An arginine on a β-strand, with valines nearby and a second arginine on another strand, gives this site its mixture of positive charge and hydrophobic surface. The target is a MOSC domain-containing protein from Prosthecobacter, possibly a single domain of it, and the binder is a nanobody. All structures here are computed, and every outcome is a prediction drawn from the modelled interface rather than a measurement.

Target sequence: MPVLEAIYIAPARGQPMQRVERVVAMAGQGLVGDRYAAGLGYYSGRYDCEVTLIEAEVLESVAGEDHLPVLEGQHRRNLVTRGLDLRSLQGQRLKIGEVLLEYHRPRPPCDYLQRITQPGMTKALGRGAGIGMRVICGGLLREGMVINVEETASFTRWLP

Starting nanobody: QVQLAETGGGLVQPGGARTLSCAASESISNFEIMGWYRQAPGKPRELVAEITSLGSTDYGDSLKGRFTISRDNAANTVNLQMNNLAPEDTALYYCNAARYTAGLQKEYWGQGTQVTVSS

A model of the two together, with the target as the first chain:
Amino acid sequence: MPVLEAIYIAPARGQPMQRVERVVAMAGQGLVGDRYAAGLGYYSGRYDCEVTLIEAEVLESVAGEDHLPVLEGQHRRNLVTRGLDLRSLQGQRLKIGEVLLEYHRPRPPCDYLQRITQPGMTKALGRGAGIGMRVICGGLLREGMVINVEETASFTRWLP
Amino acid sequence: QVQLAETGGGLVQPGGARTLSCAASESISNFEIMGWYRQAPGKPRELVAEITSLGSTDYGDSLKGRFTISRDNAANTVNLQMNNLAPEDTALYYCNAARYTAGLQKEYWGQGTQVTVSS
């Protein structure tokens, strides 16, 4: 079944991503200790997501087939998933423990990622560079947690 | 530095109950996550329960329902209520705390308290 394989945070833009075994997710903000949550007072047309996700399968392909160093957070995404097709999640939510995430948008590789990594990184990641999500309900995230896919409309007030 | 002290361990009969308490040398409100881990002889350390500063919890597999974690800000403790104890619950129980300092997640561990469920 789909699982949360790894968690990475960085305290500021340009700082290395650090792998952590668990982290607190905060509704409307992101992950405590991460650069997205640290920018809470900065509202913008920057269109940044609260949390970013990437597939472990994509990272393994890039590392093995393109020989790029991506397995230790160089991808600069927060959550590494396994067994889940992230591109199919438009209009859906993920439940991970008590945390509820909602699909926001695709996250193509950005110019910054290319500048701080190796040539070819942007091309190798391609459409597999991940997605951004919003934190709807906060809570604890831990490596190894099962990911449940939920449809947004199924939890409406239609249910008693 | 930060010190965590566990109390409440000891011998207990199968089916019994026990509460473990973890006290910290500073306010428990300074930690984003506090919790309990355990390690039985010859086994890896495993999660028992964790609680965030906002009250969100996570439990080890099959422990939810029998074990309950709580924060007591007035007593400055994090408590683990264990019910229906069985011999497989015999282990050294550790308090754990984590927070973000200077852009890093830091962890702190207690020395542990032994819980032994005798058959």

Residues are numbered sequentially along each chain, not by an antibody scheme. Every mutation is in the nanobody, and each variant is compared with the parent sequence, the best design up to that point.

The first variant, p.Ala102Pro, alters a CDR3 residue that has no steady contact with the target. It is predicted to bind worse. The proline only grazes target Pro11, perhaps too little to repay the constraint it puts on the loop.

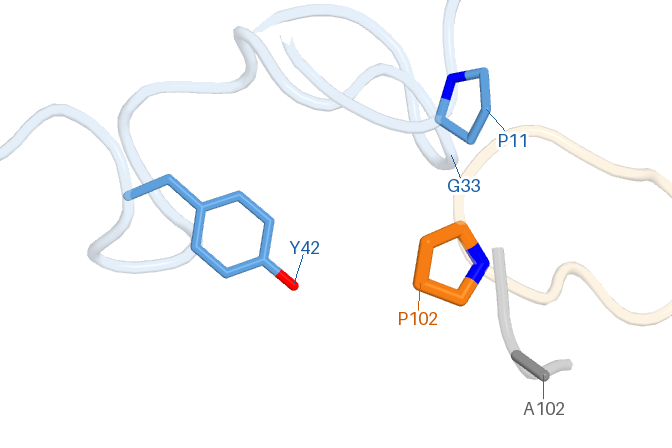
The p.Ala102Pro site near target Pro11, Gly33 and Tyr42, with the old side chain gray, the new one orange and target residues blue. Throughout, dashed lines are the polar contacts of just the one model drawn; the discussion ignores those that don't recur across predictions.

In p.Ile33Val/p.Ser56Tyr/p.Leu104Tyr/p.Gln105Val, the original Ile33 rests on target Val24 and Leu140, while Ser56 lies against target Gly139 and hydrogen-bonds to Glu98 and the Leu140 backbone. Leu104 brushes target Gln18, and Gln105 contacts target Val20 and bonds to the Arg22 backbone. The result is a large predicted loss, with no reliable pose. Tyrosine may be too bulky at position 56, though no single mutation can be blamed.

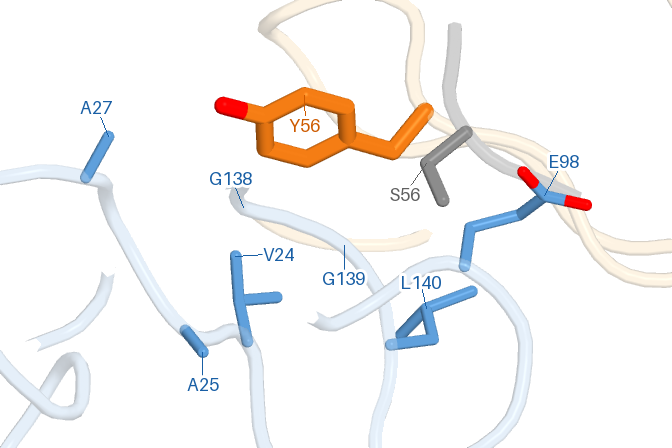
The p.Ser56Tyr site with target residues including Glu98, Gly139 and Leu140.

The variant p.Ser56Pro/p.Glu107Gly replaces the same serine along with Glu107, which forms a salt bridge with target Arg22 but lies close to the like-charged target Glu21. Predicted binding is worse, and the nanobody cannot be placed with confidence. Losing the serine's hydroxyl, the glutamate's charge or the local backbone shape could each contribute.

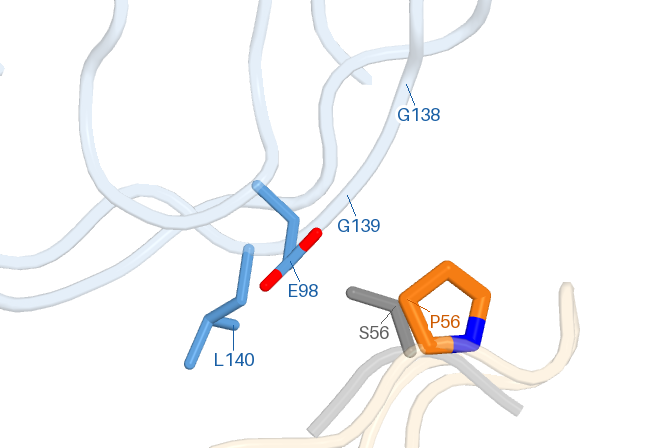
The p.Ser56Pro site beside target Glu98, Gly139 and Leu140.

Next, p.Ile33Glu/p.Tyr100Lys changes the isoleucine on target Val24 and Leu140, and a tyrosine that lies against target Ile9, Val32 and Gly33 and bonds to the Val32 backbone. This variant is predicted to bind far worse and has no dependable pose. Both mutations bring charge to hydrophobic surface, where shedding water is probably costly.

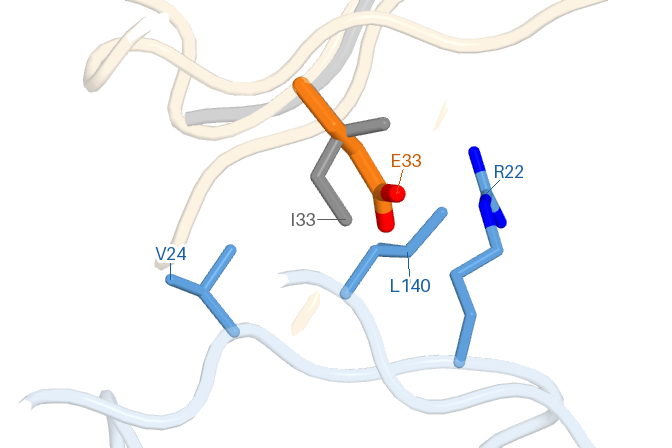
The p.Ile33Glu site with target Arg22, Val24 and Leu140.

With p.Gln105Met/p.Glu107Lys, both residues replaced touch target Arg22, the glutamine at its backbone and the glutamate through a salt bridge. A large loss is predicted, and the binding mode is uncertain. Lysine would face the arginine with a like charge, a plausible cause that cannot be separated from the methionine's effect.

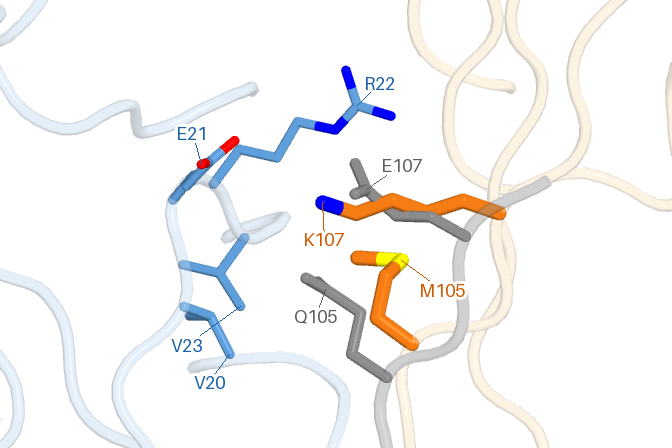
The p.Gln105Met/p.Glu107Lys sites alongside target Val20, Glu21, Arg22 and Val23.

The variant p.Glu50Asp/p.Ser56Gly/p.Asp58Asn/p.Gly103Ser falls mostly in CDR2. Glu50 forms salt bridges with target Arg22 and Arg142 and leans on Arg22 and Leu140; Asp58 pairs with target Arg142 and touches Leu140 and Met145. Ser56 bonds to target Glu98 and Leu140, and Gly103 skims target Pro11 and Gln18. The variant is expected to bind far worse, with no trustworthy pose. Shortening one acid and neutralizing another could loosen the hold on the arginines, although the other mutations may matter as much.

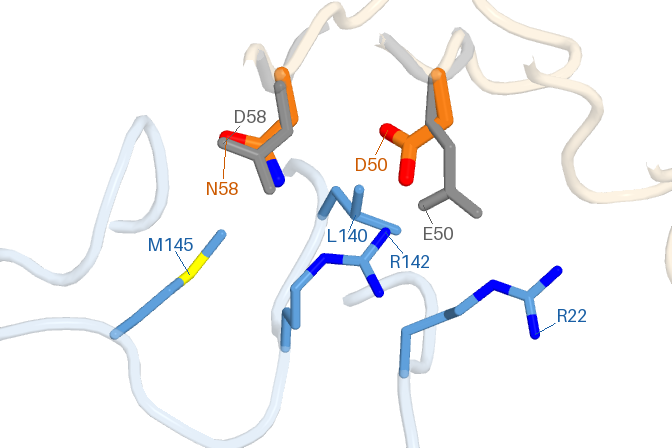
The p.Glu50Asp and p.Asp58Asn sites with target Arg22, Leu140, Arg142 and Met145.

On its own, p.Glu107Asp shortens the acid that sits between attraction to target Arg22 and repulsion from target Glu21. It is predicted to bind better and becomes the parent sequence. Aspartate keeps the salt bridge and is no longer close to Glu21, which probably explains the gain. That seems to outweigh lost packing of Glu50 against target Arg22 and of Asp58 against target Leu140.

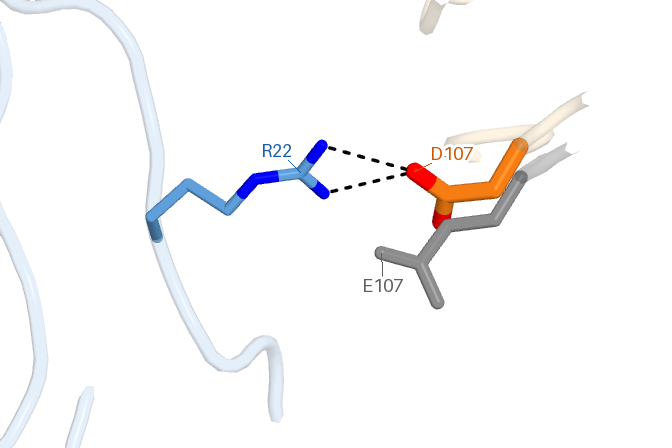
The p.Glu107Asp site and target Arg22.

In this parent sequence, p.Leu54Gly/p.Asp58Val/p.Ala102Pro/p.Gln105Val replaces a leucine that grazes target Met26, the aspartate paired with target Arg142, an alanine without steady contact, and a glutamine that touches target Val20 and bonds to Arg22. The outcome is a predicted gain, and all four mutations are carried forward. Gly54 makes no steady contact, but Val58 covers target Leu140 and Met145, Pro102 settles on target Pro11, and Val105 stays on target Val20. Tyr100 leaves target Gly33 and bonds to the Arg22 backbone, while Gly103 gains a backbone-to-backbone hydrogen bond with target Gly33. Hydrophobic packing and a reseated CDR3 plausibly repay the lost polar contacts. Credit belongs to the set, and since the proline alone gave a predicted loss, its value apparently depends on context.

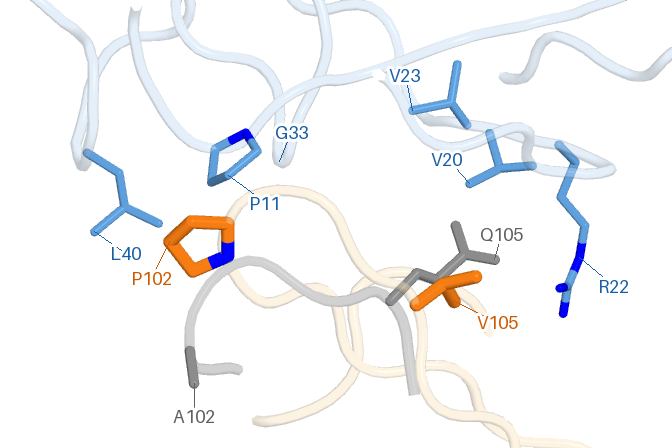
The p.Gln105Val and p.Ala102Pro sites with target residues including Pro11, Val20, Arg22 and Gly33.

The variant p.Asn96Ile/p.Ala98Ile/p.Tyr100His/p.Gly103Ser is confined to CDR3. Asn96 hydrogen-bonds to target Arg22, which Ala98 only brushes; Tyr100 bonds to that arginine's backbone and rests on target Val23 and Val32; Gly103 bonds to target Gly33. Predicted binding is far worse. Ile98 presses on target Arg22 and His100 on target Val20, Val23 and Val32, but Ile96 hardly reaches the arginine and Ser103 has no steady contact. Pro102 and Val105 also lose their packing. New contacts from Ile33 and Tyr37 to target Arg22 do not appear to compensate for a loop stripped of hydrogen bonds.

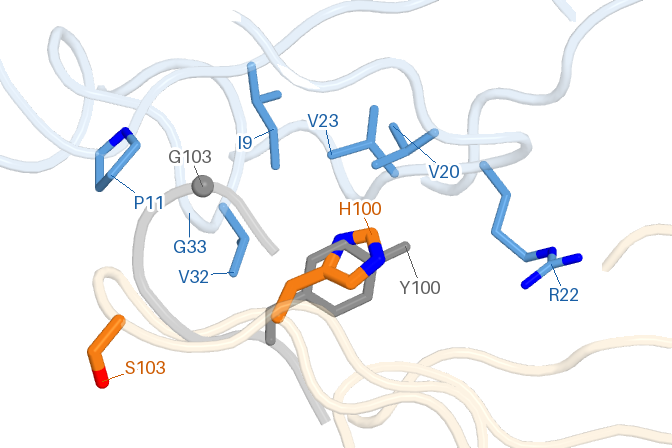
The p.Tyr100His and p.Gly103Ser sites with target residues including Arg22, Val23, Val32 and Gly33.

In p.Ile33Leu/p.Glu50Asn/p.Thr101Val/p.Gly103Val, the residues replaced are the isoleucine on target Val24 and Leu140, the glutamate bridging the target arginines, and a threonine and glycine that respectively graze and bond to target Gly33. A large predicted loss follows, without a credible pose. Neutralizing position 50 and crowding position 103 are both reasonable suspects.

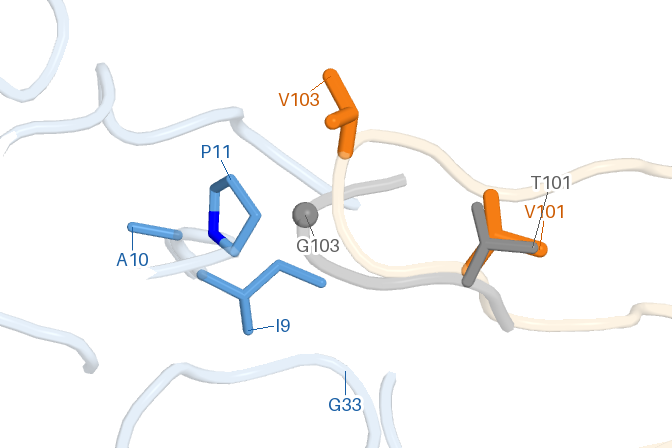
The p.Gly103Val and p.Thr101Val sites near target Ile9, Ala10, Pro11 and Gly33.

The single mutation p.Glu50Thr replaces the acid that pairs with target Arg22 and Arg142 and lies on Leu140. It is predicted to bind far worse. The nanobody adopts a different pose, in which the threonine merely brushes target Val24. A short, neutral side chain cannot bridge the arginines, and the shift suggests that Glu50 fixes the binder's orientation.

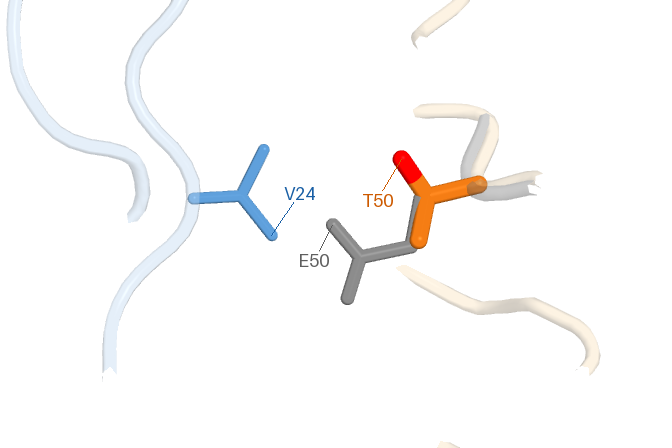
The p.Glu50Thr site and target Val24.

For p.Ser56Ala/p.Leu104Lys, the outgoing serine hydrogen-bonds to target Glu98 and the leucine lightly touches target Ile9. The pair is predicted to bind better and joins the parent sequence. Ala56 fits against target Gly139, Lys104 still only skims target Ile9, and Ile33 gains packing on target Arg22. A snug methyl group may be worth more than the hydrogen bond, and lysine may suit a largely exposed position, but their contributions are not separated.

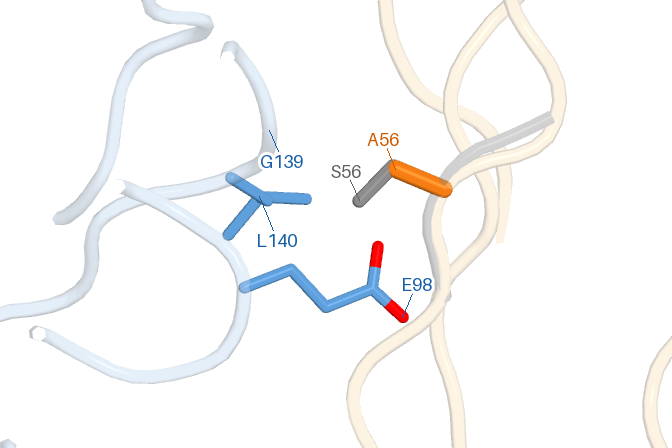
The p.Ser56Ala site beside target Glu98, Gly139 and Leu140.

The mutation p.Tyr100Asn removes a ring that now spans target Ile9, Val23 and Val32, from a residue that also bonds to the target Arg22 backbone. Here the prediction is a loss. Asparagine touches and hydrogen-bonds to target Val32 alone, and Thr52 slips off target Val24. The smaller side chain probably leaves too much hydrophobic surface uncovered.

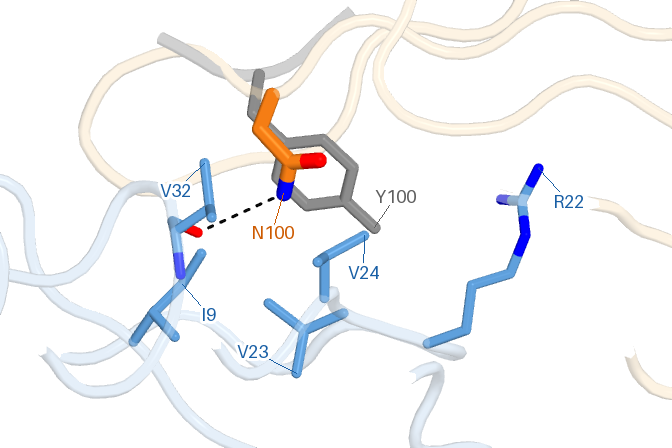
The p.Tyr100Asn site with target Ile9, Arg22, Val23, Val24 and Val32.

In p.Glu32Tyr/p.Glu50Arg/p.Gly103Phe/p.Asp107Ser, Glu32 originally lies against target Val32, Glu50 bridges the target arginines, Gly103 bonds to target Gly33, and Asp107 pairs with target Arg22. The variant is predicted to bind far worse and yields no convincing pose. Arginine at position 50 would turn attraction into repulsion, and the other mutations may add to the cost.

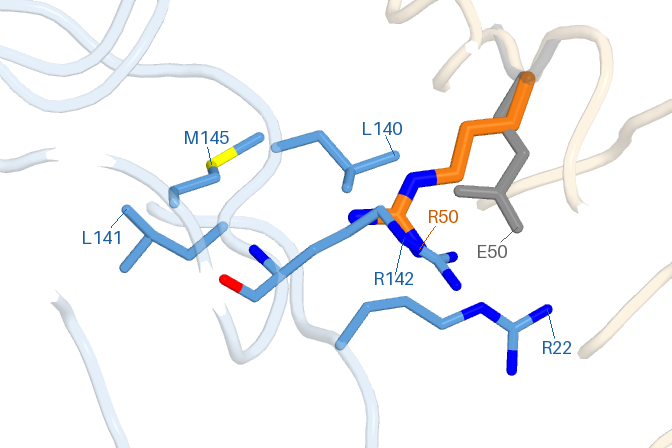
The p.Glu50Arg site with target residues including Arg22, Leu140 and Arg142.

Taken alone, p.Gly103Ser adds a small side chain where the binder's backbone bonds to that of target Gly33. The predicted loss is large. That bond disappears, the serine only grazes target Gln18, and Pro102 comes away from target Pro11. The loop probably needs a backbone shape or a close approach that glycine alone allows, which may also help explain the other variants mutated here.

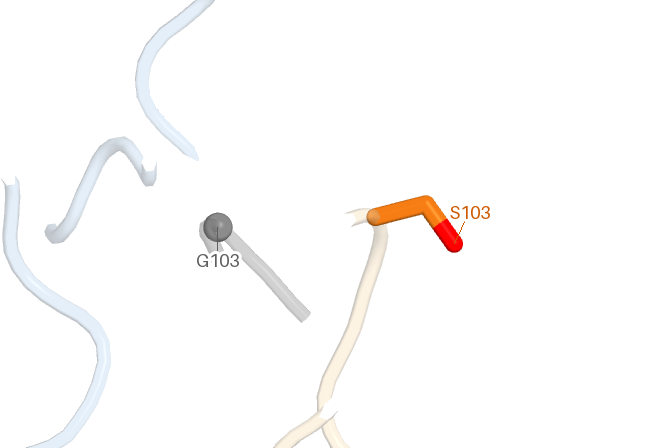
The p.Gly103Ser site, shown without target residues.

The best design overall carries p.Leu54Gly/p.Ser56Ala/p.Asp58Val/p.Ala102Pro/p.Leu104Lys/p.Gln105Val/p.Glu107Asp. It is predicted to bind far better than the starting nanobody, and its interface is modelled with confidence.

Final nanobody: QVQLAETGGGLVQPGGARTLSCAASESISNFEIMGWYRQAPGKPRELVAEITSGGATVYGDSLKGRFTISRDNAANTVNLQMNNLAPEDTALYYCNAARYTPGKVKDYWGQGTQVTVSS

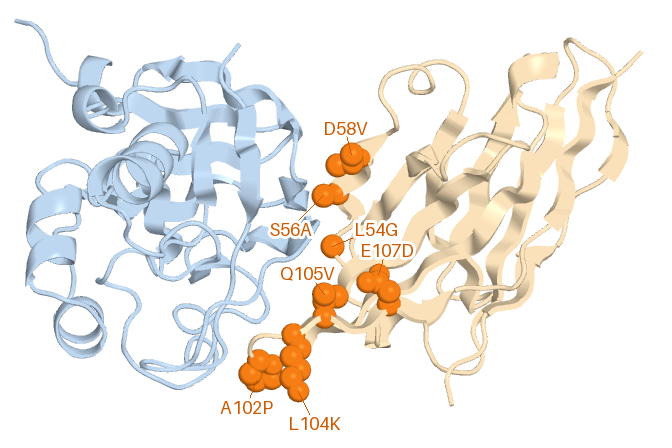
The final complex, with the target pale blue, the binder pale orange and the side chains that differ from the start as orange spheres.

The predictions favor a binder organized around target Arg22 and Arg142. Glutamate at position 50 reaches both, while aspartate at 107 pairs with Arg22 and stays clear of target Glu21. Asn96 adds a hydrogen bond to target Arg22, and framework Tyr37 and Leu47 support target Arg142. Around these charges, the favored design covers hydrophobic surface: Ile33 and Thr52 on target Val24 and Leu140, Val58 on target Leu140 and Met145, a small Ala56 against target Gly139, and the large ring of Tyr100 across target Ile9, Val23 and Val32. Pro102 and Val105, favored only as part of a set, rest on target Pro11 and Val20, and glycine at 103 lets the backbone meet target Gly33.

The clearest things to avoid, on these predictions, are losing the acid at 50, shrinking the ring at 100 and adding a side chain at 103. Combined mutations argue more tentatively against positive charge facing the arginines, charge on the hydrophobic patches and bulk at position 56.